The target was a bacterial Mur ligase-like protein, possibly a single domain of it.

Target sequence: MIRRKLKEIEKMAKGFNLAEEYEEIYIEGISTDSRSIKKGQLFITLIGENFNGHNFLEKAIENGAIATLWAKSEPIPPLDFPIIARCRILQLA

Starting nanobody (VHH) sequence, with each chain numbered sequentially: DVQLVESGGGLVQPGGSLRLSCAASESIAGVNRLAWYRQGPGEQRELVAVIFRYGPTIYADSVKGRFTISRDNAKNMVYLLMSNLRPEDTAVYYCNRTPNAPWGQGTQVTVSS

The predicted pose of the binder on its target:
């Protein structure tokens, strides 16, 4: 199980947009599949030829995600939720 | 803006339990995010727990497994159930939607033998 502070995730991803109050919050695992999210996980958005993970944030939250790693090129939702924006799109291989 | 009023603080012994309440002036059913914060003596205010509209909860690592945030949309209430209290949990506790919204008076929790 991956356990990391959100501010470390932001640093590792060379990201931004994380509200200061969330910096010391730990995620307990990661997932790229919104349907298999477990409570406390970070949802990582991926983009492939016929798939855009950014369309599934609401489902990921409903299943227990507490934060997301989001491509800055996608519209950042106006949502009071921990969103780490990053410059690089993560591709589904 | 929704006014939030904290209550339920008091003096408790280490290992004890206490339930804090936060009464909202308007409906909270549509409010995406509600949170408890605390500020200890000489310290900055810190996030303690968050509850989102869809049910997910976030806890500070220092309280995880001991504190439970909940919301009762029908009663316009947010709760913080604190168990196995420690002296370091001594603080003024605040309920708020976001750190940019006006802060209430808070409720004092003192954990001391």
């Amino acid at each position: 199980m991956i356990r990391r502070k959100l501010k470390e995730i932001e640093k590792m991803a060379k990201g931004f947009n994380l509200a200061e109050e969330y910096e010391e919050i730990y995620i307990e695992g990661i997932s790229t599949d919104s349907r298999s999210i477990k409570k406390g996980q970070l949802f990582i958005t991926l983009i492939g030829e016929n798939f855009n993970g950014h369309n599934f944030l609401e489902k990921a939250i409903e299943n227990g995600a507490i934060a997301t790693l989001w491509a800055k090129s996608e519209p950042i939702p106006p949502l009071d939720f921990p969103i780490i924006a990053r410059c690089r799109i993560l591709q589904l291989a | 803006d929704v006014q939030l009023v904290e209550s339920g603080g008091g003096l408790v012994q280490p290992g004890g339990s206490l339930r804090l309440s936060c009464a909202a002036s308007e409906s909270i059913a549509g409010v995406n995010r509600l949170a408890w914060y605390r500020q200890g003596p000489g310290e900055q205010r810190e996030l303690v727990a968050v509850i989102f509209r869809y049910g997910p909860t976030i806890y500070a690592d220092s309280v995880k497994g001991r504190f439970t945030i909940s919301r009762d949309n029908a009663k316009n209430m947010v709760y913080l159930l604190m168990s196995n209290l420690r002296p370091e949990d001594t603080a003024v506790y605040y309920c708020n939607r976001t750190p940019n919204a006006p802060w209430g008076q808070g409720t004092q929790v003192t954990v001391s033998s």

All structures and changes in binding described here were predicted computationally, and none was measured in the lab.

The first round introduced T57I in the binder's CDR2, where T57 only grazed target I66. The modelled interaction became much weaker, and the starting design remained the running best. The variant could not be placed reliably on the target, and so marginal a contact did not explain the loss.

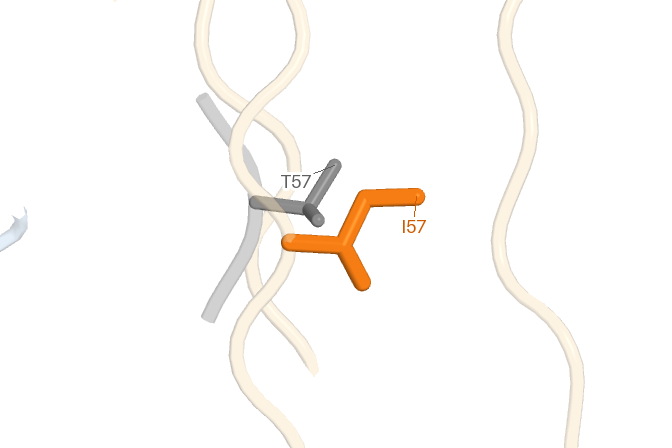
T57I, with no target residue near enough to draw; close-ups show the old side chain in gray, the new one in orange and any target residues in blue. The close-ups each come from a single predicted structure, whose polar contacts are dashed; some don't hold up in repeat predictions, and the text doesn't count them.

Round 2 tested F52W at a CDR2 phenylalanine that rested against target F81 and P82. This swap scored far below the starting design and was dropped. No dependable binding pose emerged, perhaps because the larger indole did not fit the space occupied by the phenyl ring.

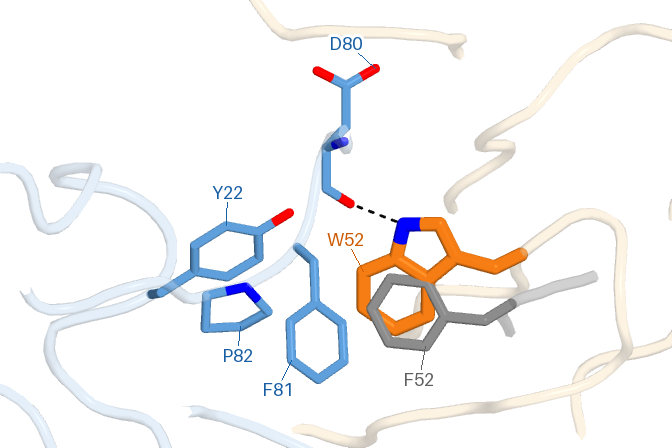
F52W with target Y22, D80, F81 and P82.

In round 3, N32W replaced a CDR1 asparagine that hydrogen-bonded to the backbone of target D80. The swap was predicted to boost binding and gave a new running best. W32 kept the backbone bond and packed against target I61, L79, D80 and F81, while binder R33 gained a salt bridge to target D80. The broad ring probably helped by covering hydrophobic surface that asparagine had left unused.

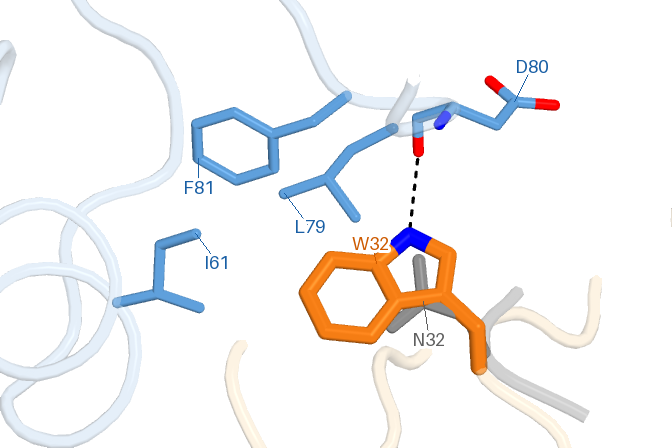
N32W with target I61, L79, D80 and F81.

Round 4 made the swap P56N in CDR2, where proline lay against target I61 and G64. It came out ahead in the prediction and joined N32W in the running best. N56 formed a hydrogen bond to the backbone of target A65. An amide can donate such a bond whereas proline cannot, which may explain the gain, although a less constrained loop could also have contributed.

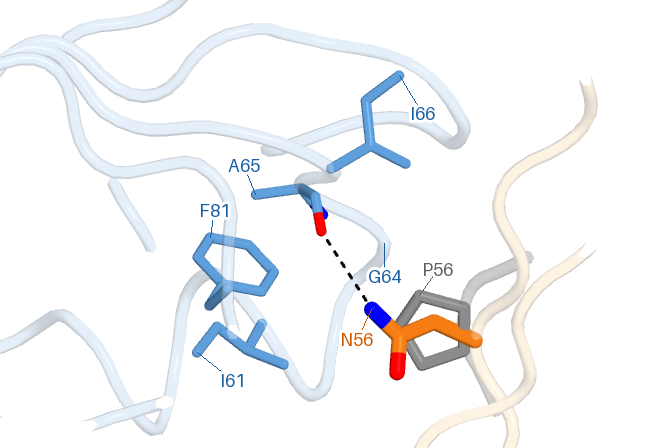
P56N with target I61, G64, A65, I66 and F81.

Round 5 tried F52Y at the CDR2 ring that now contacted target F81. The swap was expected to reduce affinity sharply and was not kept. The prediction did not settle on a credible complex. Together with F52W, this suggested a snug, nonpolar site with little tolerance for either a hydroxyl or a larger ring.

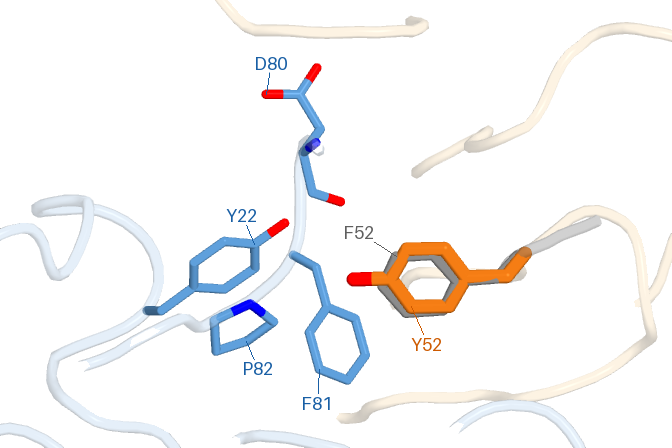
F52Y laid onto the earlier design's pose, with target Y22, D80, F81 and P82.

In round 6, T98V altered a CDR3 threonine that lightly brushed target D80. The variant fell far behind the running best in the prediction and was discarded. V98 packed against target D80, and binder W32 lost its contact with target F81. Pressing a nonpolar group against a carboxylate may have been unfavorable, but these changes did not clearly account for so large a drop.

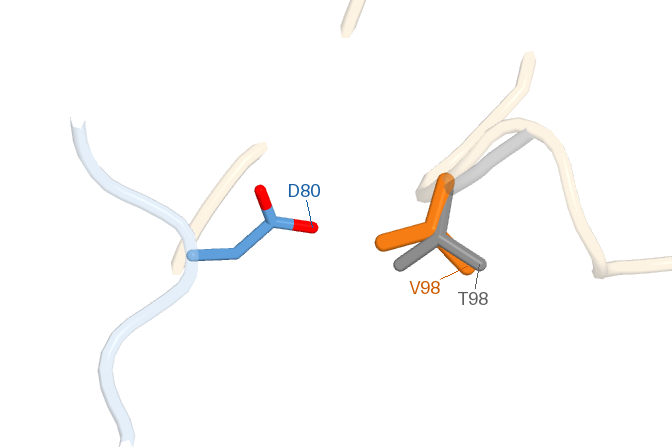
T98V with target D80.

Round 7 brought Y54E to CDR2, where tyrosine hydrogen-bonded to target E58 and leaned on both that residue and target E62. Predicted binding diminished greatly, so the running best stood. The variant had no reliable pose, plausibly because the new carboxylate was repelled by the glutamates on this target helix.

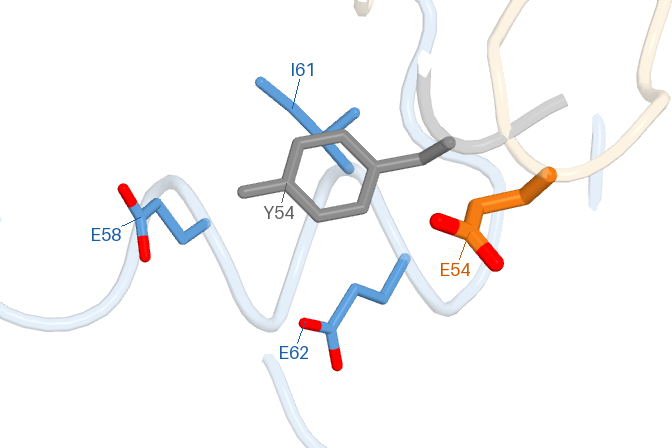
Y54E with target E58, I61 and E62.

The swap in round 8 was R33K, at a CDR1 arginine whose contacts included a salt bridge to target E21, a hydrogen bond to target Y22 and packing against target D80. The modelled interaction got stronger, and R33K was carried forward with N32W and P56N. K33 retained those contacts and formed salt bridges to both E21 and D80 of the target. Its compact ammonium group may have fitted between the acids better than arginine's broad guanidinium. The gain came even though binder W32 lost contact with target F81 and binder D61 lay near the like-charged target E28.

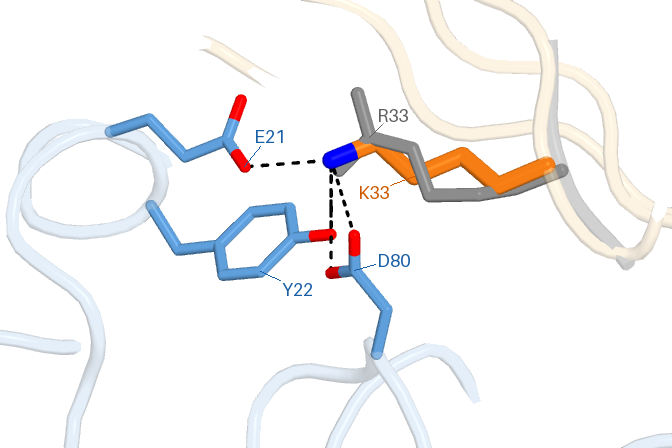
R33K with target E21, Y22 and D80.

Round 9 examined P99K in CDR3, where proline sat against target E21. The variant scored about level with the running best, which was retained. K99 also packed against target E21 but formed no salt bridge, so the added charge apparently found no useful partner.

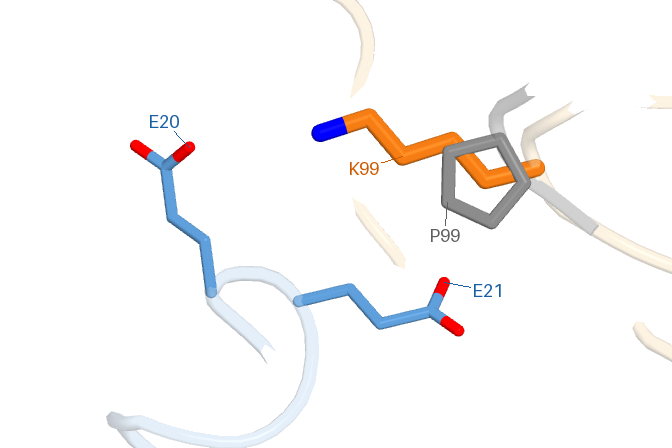
P99K with target E20 and E21.

In round 10, K33N replaced the CDR1 lysine that bridged target E21 and D80 and hydrogen-bonded to target Y22. This swap was predicted to diminish binding severely, and lysine stayed. No trustworthy arrangement of the chains was found. Asparagine is short and neutral, and probably lacked both the reach and the charge that lysine and arginine had offered this acidic site.

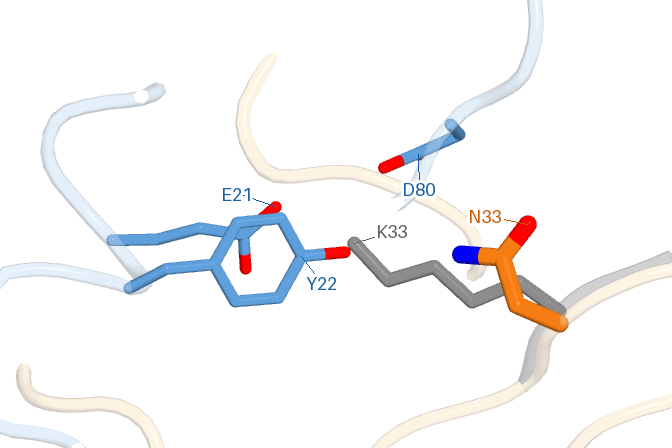
K33N laid onto the earlier design's pose, with target E21, Y22 and D80.

Round 11 introduced V50R at a CDR2 valine in faint contact with target Y22. It scored far below the running best and was set aside. The pose was too uncertain to assign contacts, but a long, charged side chain may have crowded the area where binder L47 and K33 met target Y22.

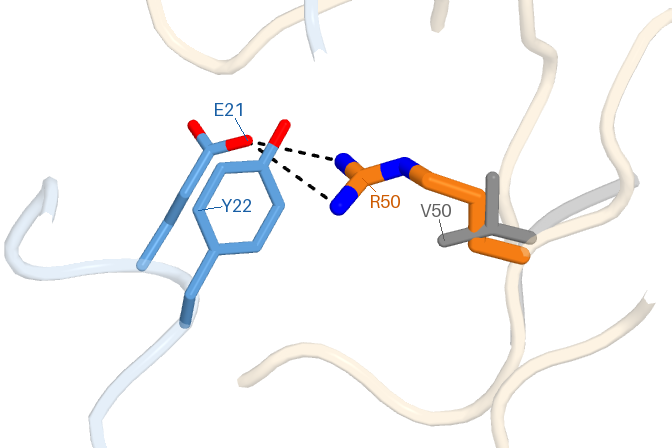
V50R with target E21 and Y22.

Round 12 tested T98K at the CDR3 threonine that just reached target D80. Expected affinity was essentially unchanged, and the swap was not adopted. K98 likewise only skimmed target D80, and the absence of a salt bridge may explain why it added nothing. Binder N56, whose backbone partner in the running best was by now target I61, lost that hydrogen bond.

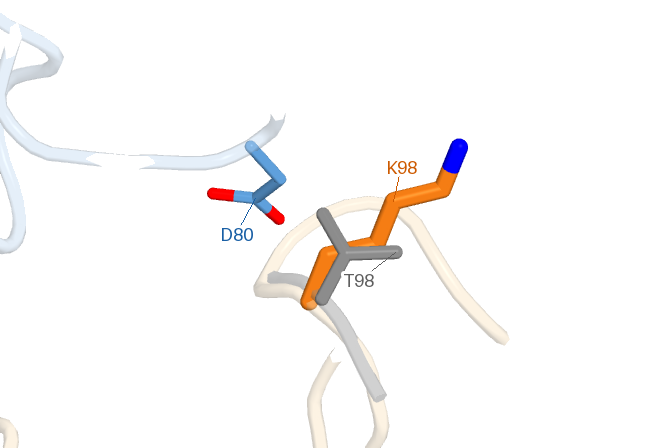
T98K with target D80.

In round 13, Y54L replaced the CDR2 tyrosine that hydrogen-bonded to target E58 and rested on target E62. The variant came out roughly even in the prediction, leaving the running best in place. L54 packed against target I61 instead, and binder N56 lost its bond to that residue's backbone. The new hydrophobic contact may have offset the lost polar ones.

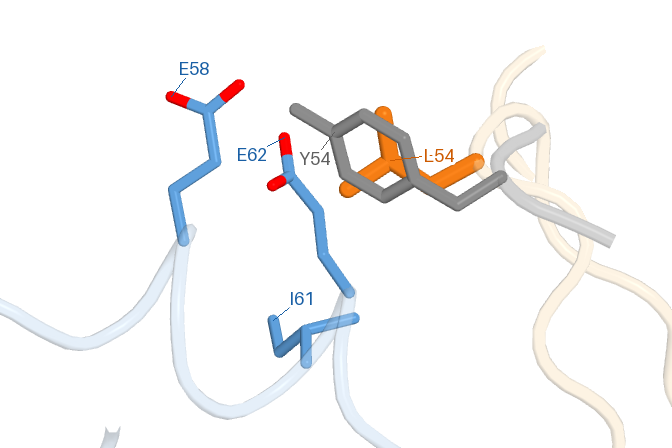
Y54L with target E58, I61 and E62.

Round 14 applied Y54D to the same tyrosine, with its contacts to target E58 and E62. The modelled interaction weakened drastically, and tyrosine was kept. As with Y54E, no convincing complex was obtained. Because leucine had been tolerated, negative charge beside the acidic helix was a likelier cause than loss of the aromatic ring.

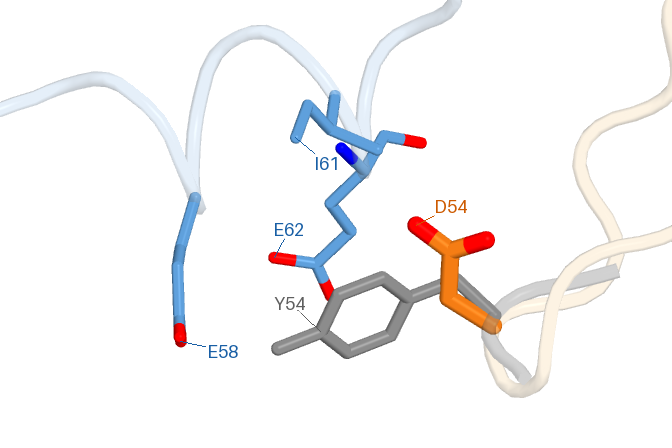
Y54D laid onto the earlier design's pose, with target E58, I61 and E62.

Round 15 tried V50H at the CDR2 valine on the edge of target Y22. The swap was expected to reduce affinity greatly and was rejected. The binder's position on the target was again uncertain. With arginine and histidine faring alike, the site appeared to disfavor larger, more polar side chains, although size and polarity could not be separated.

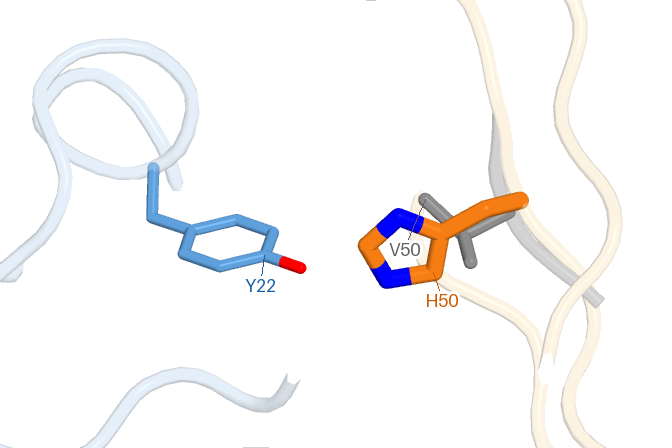
V50H with target Y22.

In round 16, P99V changed the CDR3 proline that lay against target E21. Predicted binding stayed about the same, and the running best was not replaced. V99 preserved that packing, while binder N56 lost its hydrogen bond to the backbone of target I61. Proline, lysine and valine all performed similarly, suggesting that this contact depended little on side-chain identity.

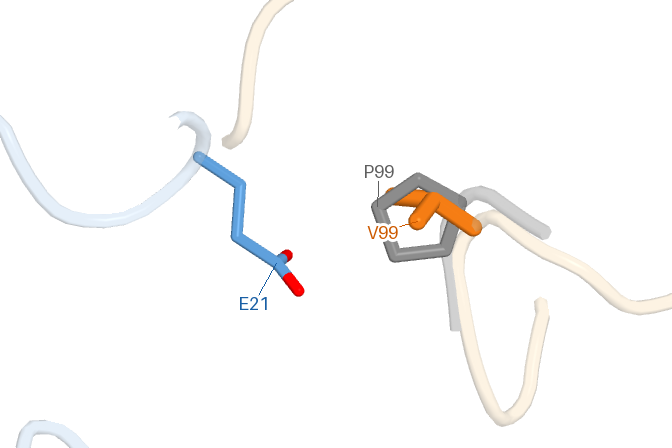
P99V with target E21.

The best design overall was N32W+R33K+P56N. It scored far above the starting nanobody, and its interface was predicted with moderate confidence.

Final sequence: DVQLVESGGGLVQPGGSLRLSCAASESIAGVWKLAWYRQGPGEQRELVAVIFRYGNTIYADSVKGRFTISRDNAKNMVYLLMSNLRPEDTAVYYCNRTPNAPWGQGTQVTVSS

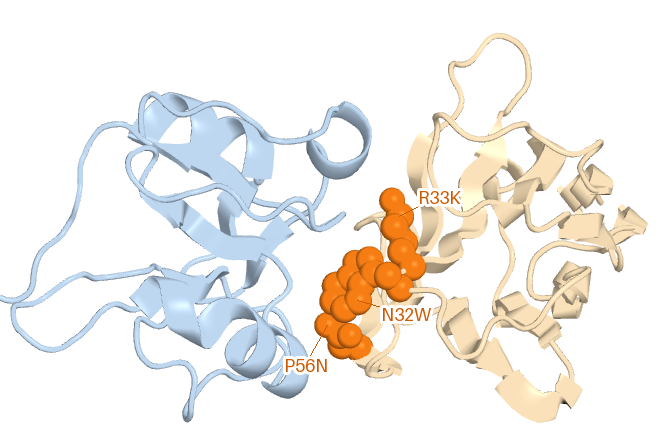
The whole final complex, with the target in pale blue, the binder in pale orange and the side chains changed by N32W+R33K+P56N as orange spheres.

Taken together, the predictions favored a binder that covered the target's hydrophobic surface and placed a positive charge precisely among its acids. In CDR1, this meant tryptophan at position 32, against target I61, L79 and D80, and a long cationic side chain at 33, preferably lysine, between target E21 and D80. In CDR2, they favored phenylalanine at 52 against target F81, and asparagine at 56 within reach of the target backbone, although its hydrogen bond could be lost at little apparent cost. Binder position 54 accepted either tyrosine or leucine.

The rest of the modelled interface included binder residues that were never varied: Y37 and L47 met target E21 and Y22, respectively, I58 packed against target I25, I66 and P82, and binder D61 and K64 paired with target R3 and E28. On the binder, the predictions argued against acids at 54, a short neutral residue at 33, larger rings at 52, bulky polar residues at 50, isoleucine at 57 and valine at 98. Lysine at 98 or 99 brought no predicted benefit, so positive charge appeared worthwhile only where it could form a salt bridge.